# Mutating a nanobody against flagellar assembly protein H

The target was flagellar assembly protein H from Lachnospiraceae: MLRLSDAYQIKEEEPEADLSVLVLNINPGKNQRLLETCQMLSDYSEYADRVRTYAKVMDLRSAVERAVKECIEEGILKDFLRKNRAEAIEMSIFEYDEEMHMRQVREEGLEEGLTLGWKEAEERINKLYDKLLEQNRGEDLKRAVKDTAYRRELFKEFGL

The starting binder was this nanobody, numbered sequentially along its chain: DVQLVESGGGLVQPGGSLRLSCAASGFDSSRYYMGWFRQAPGKEREFIGAISPSGDSTFYAVSVKGRFTISRDNSKNTLYLQMNSLRPEDTAVYYCAAGRKLLFLIANAAYWGQGTLVTVSS

The predicted pose of the binder on its target:
């Protein structure tokens, strides 16, 4: 049996189905602050995207200065950028350079890890071949050079 | 239960000095940009300065540059503001704030303190 209250499913603290809406209206400052935060995040994302786009085709300071000018004119972070123009320019340059530096450090670390992986794999293979030569297993060595699955079995055999 | 607690506010005469502290708890502040803001009665909140997570880079508003110094002690999870050559127009409630991004810290910081009152008066 379906009840009318089940169909409306706006049940909150009281029998009145819409009390949660009234509670939100009683605290309008909290809702307004959340909306302002979302607008500011959207505006910041747009500003940052412009800096990135312009930095591809001009020096970073020029890119930031253009993005600031355009955003002020278009009402994007307008009050913040107008009041803090010099600071916003210097901090945007700093933050962009930090982001690019951290990306480079991460990419260099990844390349170094791949290089170490190849070195370790080469050392493992050389140990395998040395063991096969010590045991006079030349035919197994010849096969292991050409057959990756067989090589894996030999690694298991020698505990490598 | 993130908390930023400012202390060290008070009454000081023009030309005097004061040191504010901001104790952070509930998060590792050493991974955050931290900053100081102030708000005088009837005015909008004003950016004072910021410091990088490592403490190696500092940024100051023109109105306080040369008079105020921001520092941090990451082992104590604490931010400092040294204020020298104080003027009556420095009278305000001072707030500390934290954010993961420098520019966003200034635009809309993630965490705020409750503030400490500084009064500069004869």
């Amino acid at each position: 049996m379906l009840r009318l209250s089940d169909a409306y499913q706006i049940k909150e603290e009281e029998p009145e189905a819409d009390l949660s809406v009234l509670v939100l209206n009683i605290n309008p400052g909290k809702n307004q602050r959340l909306l302002e935060t979302c607008q500011m995040l959207s505006d910041y994302s747009e500003y940052a995207d412009r800096v990135r786009t312009y930095a591809k085709v001009m020096d970073l300071r020029s890119a930031v200065e253009r993005a600031v000018k355009e955003c002020i004119e278009e009402g994007i972070l307008k009050d913040f950028l107008r009041k803090n123009r010099a600071e916003a320019i210097e901090m945007s340059i700093f933050e962009y350079d930090e982001e690019m530096h951290m990306r480079q450090v991460r990419e260099e670390g990844l390349e170094e890890g791949l290089t170490l992986g190849w070195k370790e794999a080469e050392e493992r293979i050389n140990k395998l071949y040395d063991k096969l030569l010590e045991q006079n297993r030349g035919e197994d060595l010849k096969r292991a050079v050409k057959d990756t699955a067989y090589r894996r079995e030999l690694f298991k055999e020698f505990g490598l | 239960d993130v908390q930023l607690v400012e202390s060290g506010g008070g009454l000081v005469q023009p030309g005097g000095s004061l040191r504010l502290s901001c104790a952070a708890s509930g998060f590792d502040s050493s991974r955050y940009y931290m900053g100081w803001f102030r708000q005088a009665p009837g005015k909008e909140r004003e950016f004072i300065g910021a410091i990088s997570p490592s403490g190696d880079s500092t940024f100051y508003a023109v109105s306080v540059k040369g008079r105020f110094t921001i520092s941090r002690d990451n082992s104590k999870n604490t931010l400092y503001l040294q204020m020298n050559s104080l003027r009556p127009e420095d009278t305000a409630v001072y707030y500390c704030a934290a954010g993961r991004k420098l520019l966003f810290l200034i635009a809309n910081a993630a965490y705020w303190g409750q503030g400490t009152l500084v009064t500069v008066s004869s």

All structures and binding outcomes here were estimated by computation, and none was measured.

## Round 1: Leu103→Tyr + Asn108→Val

Both mutations fell in the binder's CDR3 loop. The starting design could not be placed reliably on the target, so its residues had no known partners. The pair was expected to lower affinity, and the starting design stayed. The variant's placement was also uncertain, leaving no contacts to explain the result.

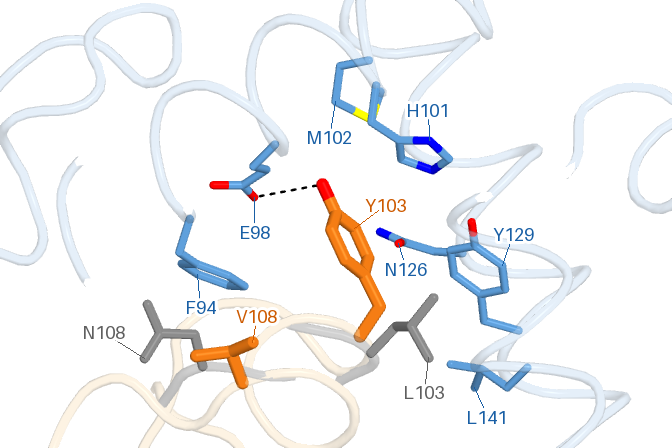
Leu103→Tyr + Asn108→Val with the old binder laid onto the new pose, showing old side chains in gray, new ones in orange and target residues, including Phe94, Glu98 and His101, in blue. Dashes in these pictures mark polar contacts in a single prediction; the discussion ignores those that don't recur across predictions.

## Round 2: Leu102→Asn + Ile106→Leu

Again in CDR3, a leucine became polar and an isoleucine gave way to its isomer. The prediction: a worse binder. Neither mutation was kept, and without a trustworthy pose, the cause remained open.

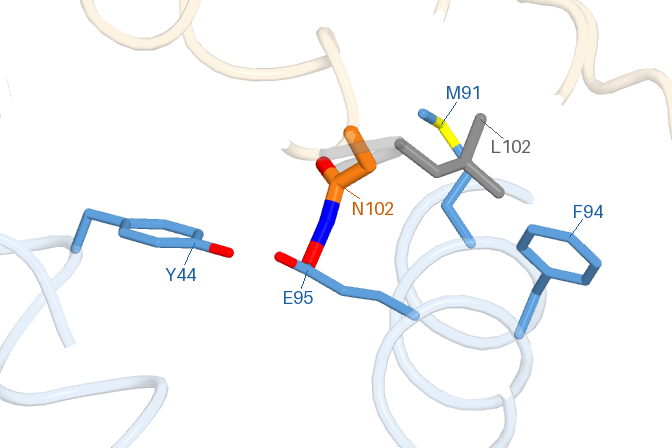
Leu102→Asn near target residues Tyr44, Met91, Phe94 and Glu95.

## Round 3: Phe59→Val + Leu103→Lys

This pair removed an aromatic ring from CDR2 and put a positive charge into CDR3. In this model, it appeared to leave the nanobody worse at binding, and it was dropped. No dependable pose emerged, so lost hydrophobic surface was only a possible reason.

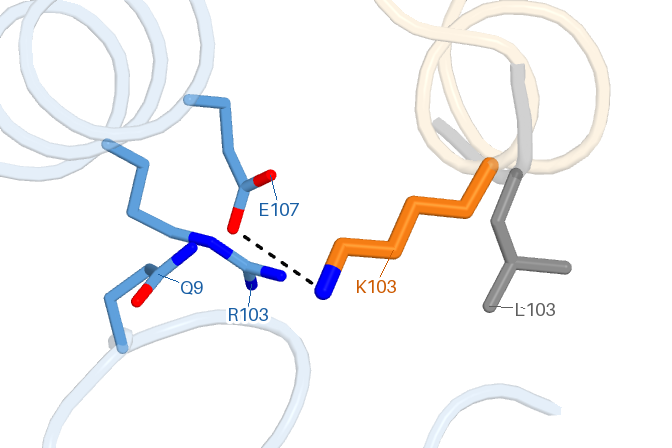
Leu103→Lys with target Gln9, Arg103 and Glu107, the old binder laid onto the new pose.

## Round 4: Tyr33→Ile + Phe59→Ser + Phe104→Glu

Each of the binder's three CDRs lost an aromatic side chain. Against the best design so far, still the original, the variant was predicted to be a poorer binder and was set aside. Its position on the target was too uncertain to show why.

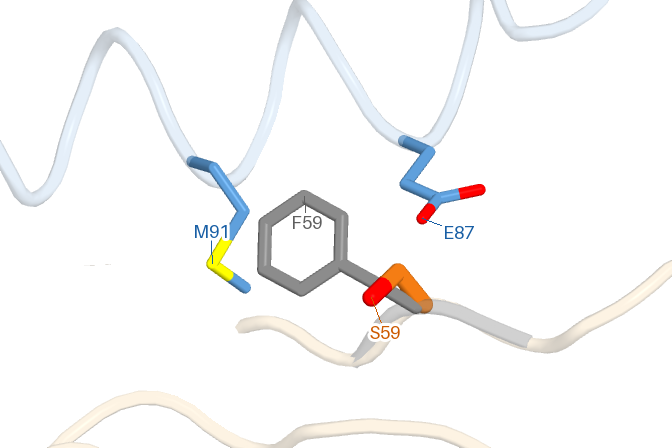
Phe59→Ser with target Glu87 and Met91, the old binder laid onto the new pose.

## Round 5: Ser29→Phe + Ile106→Gly + Ala107→Asn

CDR1 gained a ring, while CDR3 lost a side chain and gained an amide beside it. The computation marked this as probably a worse binder, and it went no further. Once more, no reliable contacts accounted for the outcome.

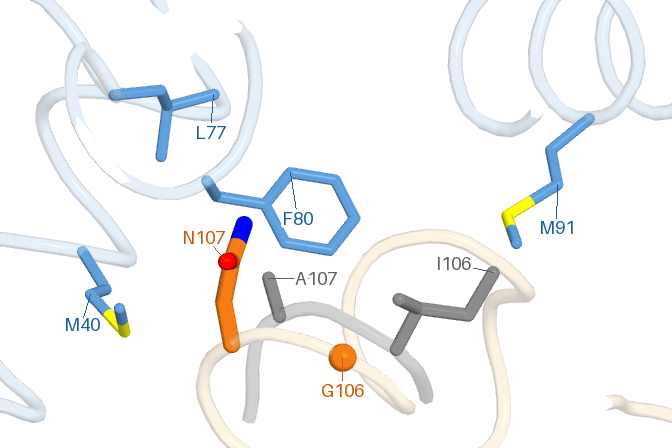
Ile106→Gly + Ala107→Asn near target Met40, Leu77, Phe80 and Met91.

## Round 6: Ser57→Leu

A small hydroxyl-bearing residue in CDR2 became larger and nonpolar. Applied to this binder, the mutation was predicted to be detrimental to binding and was not kept. The pose remained unresolved, but the result suggested that serine's size or hydrogen bonding suited this position.

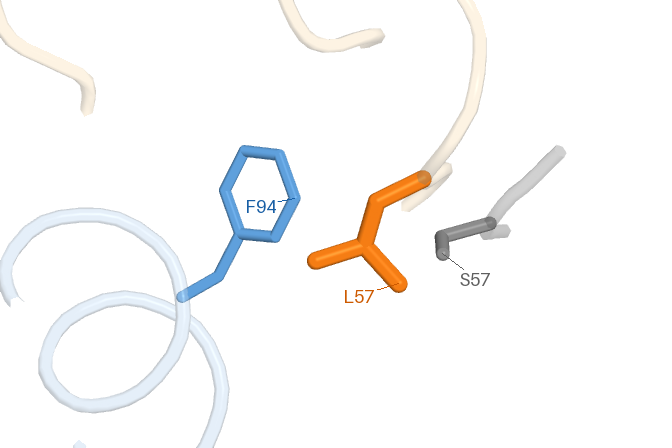
Ser57→Leu beside target Phe94.

## Round 7: Ile106→Arg

In CDR3, an isoleucine with no assignable partners became a long, positively charged arginine. This mutation was expected to raise affinity for the target, and the variant became the best design so far.

The binder now adopted a credible pose. Arg106 formed a salt bridge with target Glu87, hydrogen-bonded to Asn84 and rested against Phe80, Glu87 and Met91. Arginine probably suited this mixed patch because its hydrocarbon stem can cover nonpolar surface while its charged tip engages polar partners.

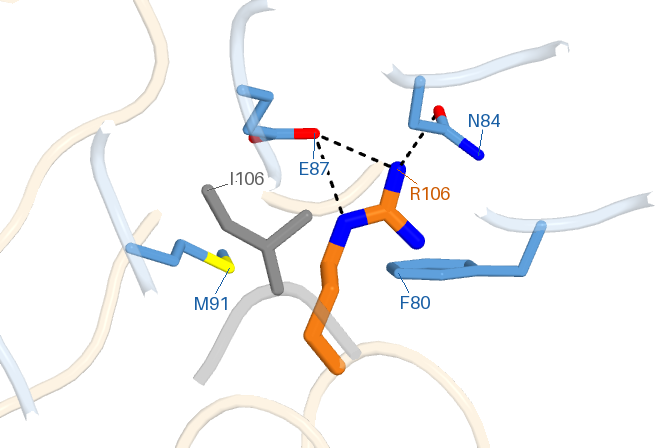
Ile106→Arg among target Phe80, Asn84, Glu87 and Met91.

## Round 8: Ser57→Val + Arg100→Asn + Phe104→Asp

In the binder carrying Arg106, Ser57 lay against target Phe94 and hydrogen-bonded to Glu98. In CDR3, Arg100 had no lasting partner, while Phe104 touched target Met40 and Leu41. The forecast for the three mutations: a far worse binder.

The variant lost its defined pose and was discarded. Valine cannot make serine's side-chain hydrogen bond, and aspartate is a poor match for a nonpolar patch. Either could have contributed, but no mutation was isolated.

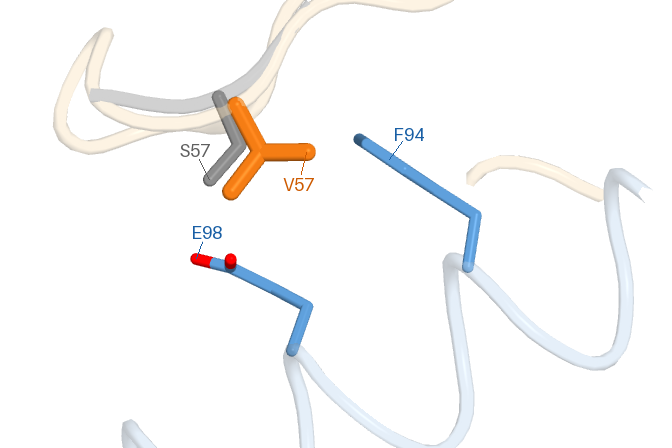
Ser57→Val with target Phe94 and Glu98, the variant laid onto the earlier design's pose.

## Round 9: Gly99→Ala + Ala107→Ile

Two small CDR3 residues grew. Gly99 had made no consistent contact, and Ala107 had touched target Phe80. In this model, the pair appeared to leave the nanobody better at binding, and both mutations were carried forward.

Ile107 reached target Met40 and Leu77 as well as Phe80, while Ala99 still had no regular partner. Elsewhere, binder Phe59 lost contact with target Glu87, and binder Leu103 with target Ala88. Fuller coverage of a hydrophobic patch plausibly outweighed those losses, although Ala99 might also have helped by stiffening the loop.

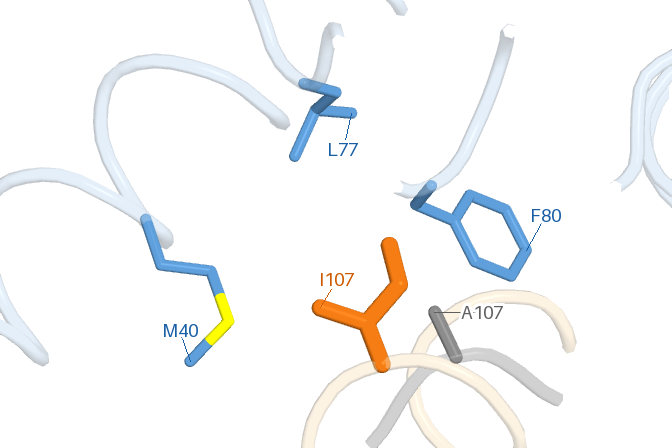
Ala107→Ile with target Met40, Leu77 and Phe80.

## Round 10: Leu102→Tyr

Leu102 in CDR3 had nestled against target Met91, Phe94 and Glu95, with a backbone hydrogen bond to Glu95. Against the best design so far, tyrosine here was predicted to make a much poorer binder, so leucine stayed.

The variant could no longer be positioned reliably. The longer, rigid ring probably did not fit leucine's space and may have displaced the hydrogen-bonded backbone.

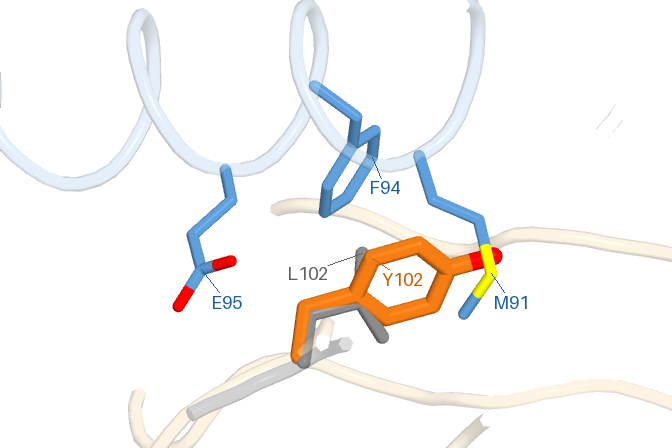
Leu102→Tyr with target Met91, Phe94 and Glu95, the variant laid onto the earlier design's pose.

## Round 11: Asn108→Ile

Asn108, a polar CDR3 residue touching target Met40, became hydrophobic. By the computed estimate, this was probably a worse binder, and asparagine was retained.

Ile108 touched target Leu22 as well as Met40, and the pose shifted. The added contact did not explain the decline, though the shift may have compromised the fit elsewhere. Reaching more of the target did not guarantee a better prediction.

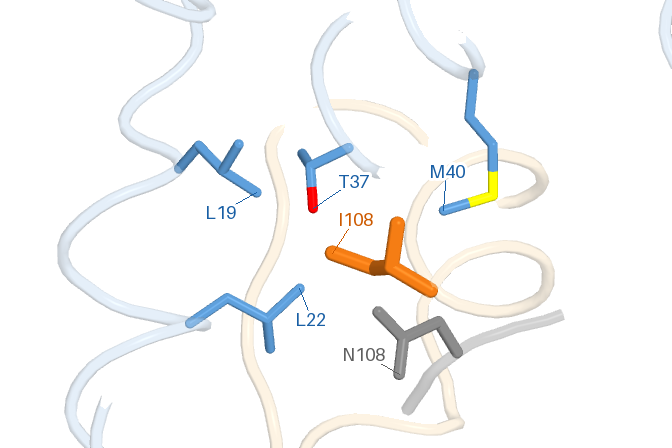
Asn108→Ile near target Leu19, Leu22, Thr37 and Met40.

## Round 12: Arg106→Gly

This mutation removed the CDR3 side chain that had paired with target Glu87, hydrogen-bonded to Asn84 and leaned on Phe80 and Met91. Applied to this binder, it was predicted to harm binding, so arginine remained.

Gly106 only grazed target Phe80. Binder Leu103 regained its contact with target Ala88, apparently too little to compensate. Together with round 7, this pointed to the value of arginine's own interactions.

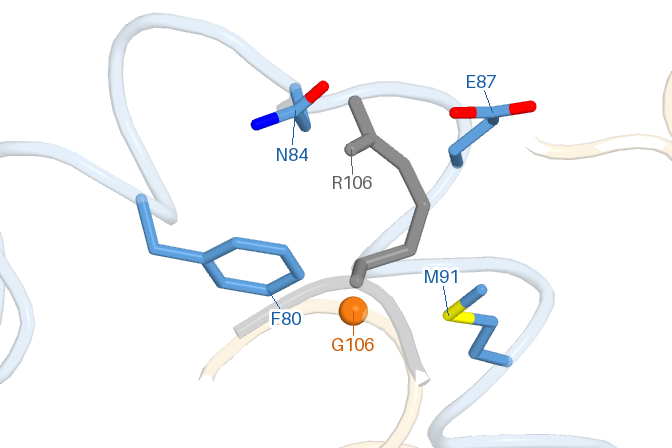
Arg106→Gly with target Phe80, Asn84, Glu87 and Met91.

## Round 13: Leu103→Arg + Phe104→Tyr + Ile107→Asp

Three hydrophobic CDR3 residues changed. Leu103 had contacted target Tyr44, Tyr47, Phe80 and Met91; Phe104 had met target Leu41 and Tyr44; and Ile107 had covered target Met40, Leu77 and Phe80. The combination was expected to lower affinity sharply and was rejected.

No convincing pose survived. Burying charges on a largely nonpolar surface costs them their surrounding water, which made Arg103 and Asp107 the likelier causes, though the three effects could not be separated.

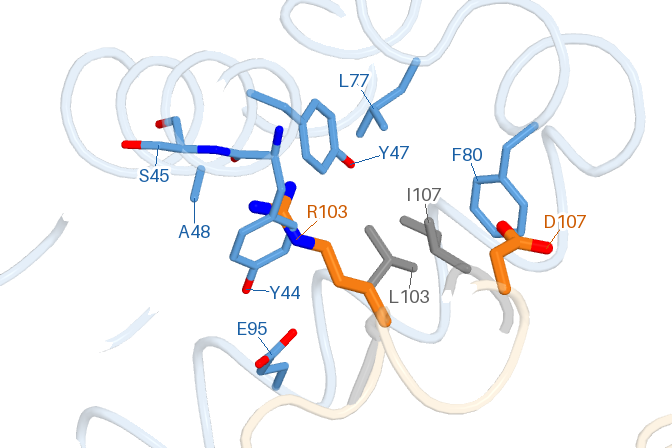
Leu103→Arg + Ile107→Asp with target residues including Tyr44, Tyr47, Leu77 and Phe80, the variant laid onto the earlier design's pose.

## Round 14: Phe59→Glu

The ring of Phe59 in CDR2 had lain across target Glu90, Met91 and Phe94. The prediction for glutamate in its place: a far worse binder. Phenylalanine was kept.

The variant had no well-defined placement. Glutamate presumably gave up the ring's nonpolar packing while bringing a negative charge close to target Glu90.

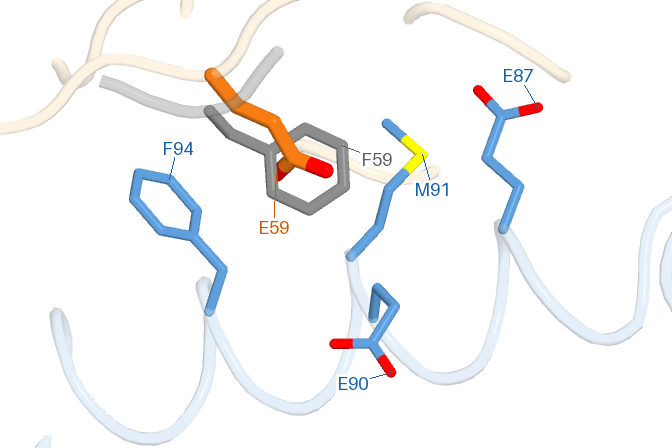
Phe59→Glu with target Glu87, Glu90, Met91 and Phe94, the variant laid onto the earlier design's pose.

## Round 15: Asp56→Gly + Lys101→Arg + Ala109→Leu

Asp56 in CDR2 and Ala109 in CDR3 had lacked persistent contacts, while Lys101 in CDR3 had touched target Tyr44 and Glu95. In this model, the three mutations appeared to leave the nanobody better at binding, and all were kept.

The pose shifted, and Leu109 settled against target Thr37, Met40 and Leu41. Arg101 retained lysine's partners, and Gly56 found no stable ones. The added hydrophobic packing was the most visible explanation, but removing a negative charge from a binder facing an acidic site might also have helped. None of the three was tested alone.

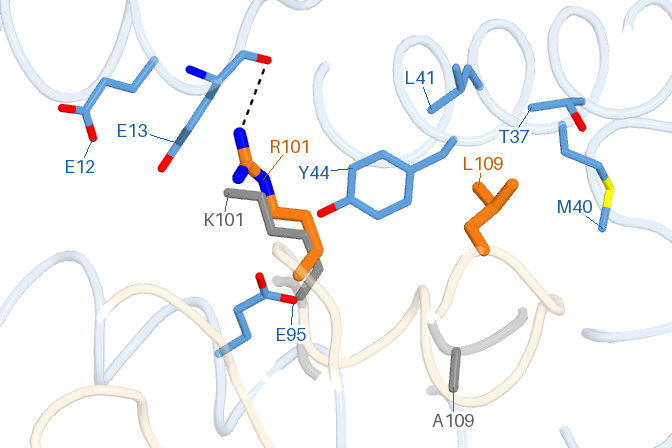
Lys101→Arg + Ala109→Leu with target residues including Thr37, Met40, Leu41, Tyr44 and Glu95.

## The final design

The best design overall carried Asp56→Gly + Gly99→Ala + Lys101→Arg + Ile106→Arg + Ala107→Ile + Ala109→Leu. It was predicted to bind far better than the start, with moderate confidence in the modelled interface.

Its sequence was: DVQLVESGGGLVQPGGSLRLSCAASGFDSSRYYMGWFRQAPGKEREFIGAISPSGGSTFYAVSVKGRFTISRDNSKNTLYLQMNSLRPEDTAVYYCAAARRLLFLRINLAYWGQGTLVTVSS

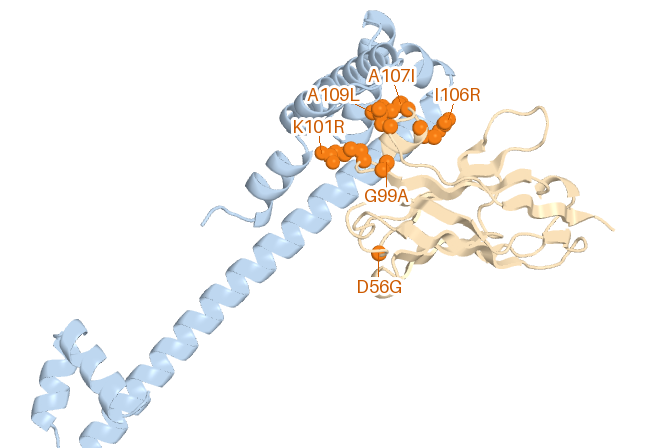
The whole final complex, with the target in pale blue, the binder in pale orange and side chains that differ from the start as orange spheres.

## What this target wants from a binder

The predictions favored a hydrophobic CDR3 against a mostly helical site. Binder Leu102, Leu103, Phe104, Ile107 and Leu109 covered a surface including target Met40, Leu41, Tyr44, Phe80, Met91 and Phe94. The rings of binder Phe59 and framework Phe47 added packing at target Met91.

Around that core, the favored design offered polar partners to the target's glutamates. Binder Arg106, paired with target Glu87, had the clearest support. In the final model, binder Ser57 hydrogen-bonded to target Glu98, which binder Ser52 also touched. Binder Arg101 lay against target Tyr44 and Glu95, and binder Arg100 formed a salt bridge with target Glu12.

The predictions disfavored tyrosine at binder position 102, glutamate at 59, leucine at 57, isoleucine at 108 and glycine at 106. Charges at 103, 104 and 107 also looked best avoided, although they were tried only alongside other mutations. Extra hydrophobic bulk accompanied predicted gains where it replaced alanines beside the nonpolar patch, at 107 and 109, but was no general recipe.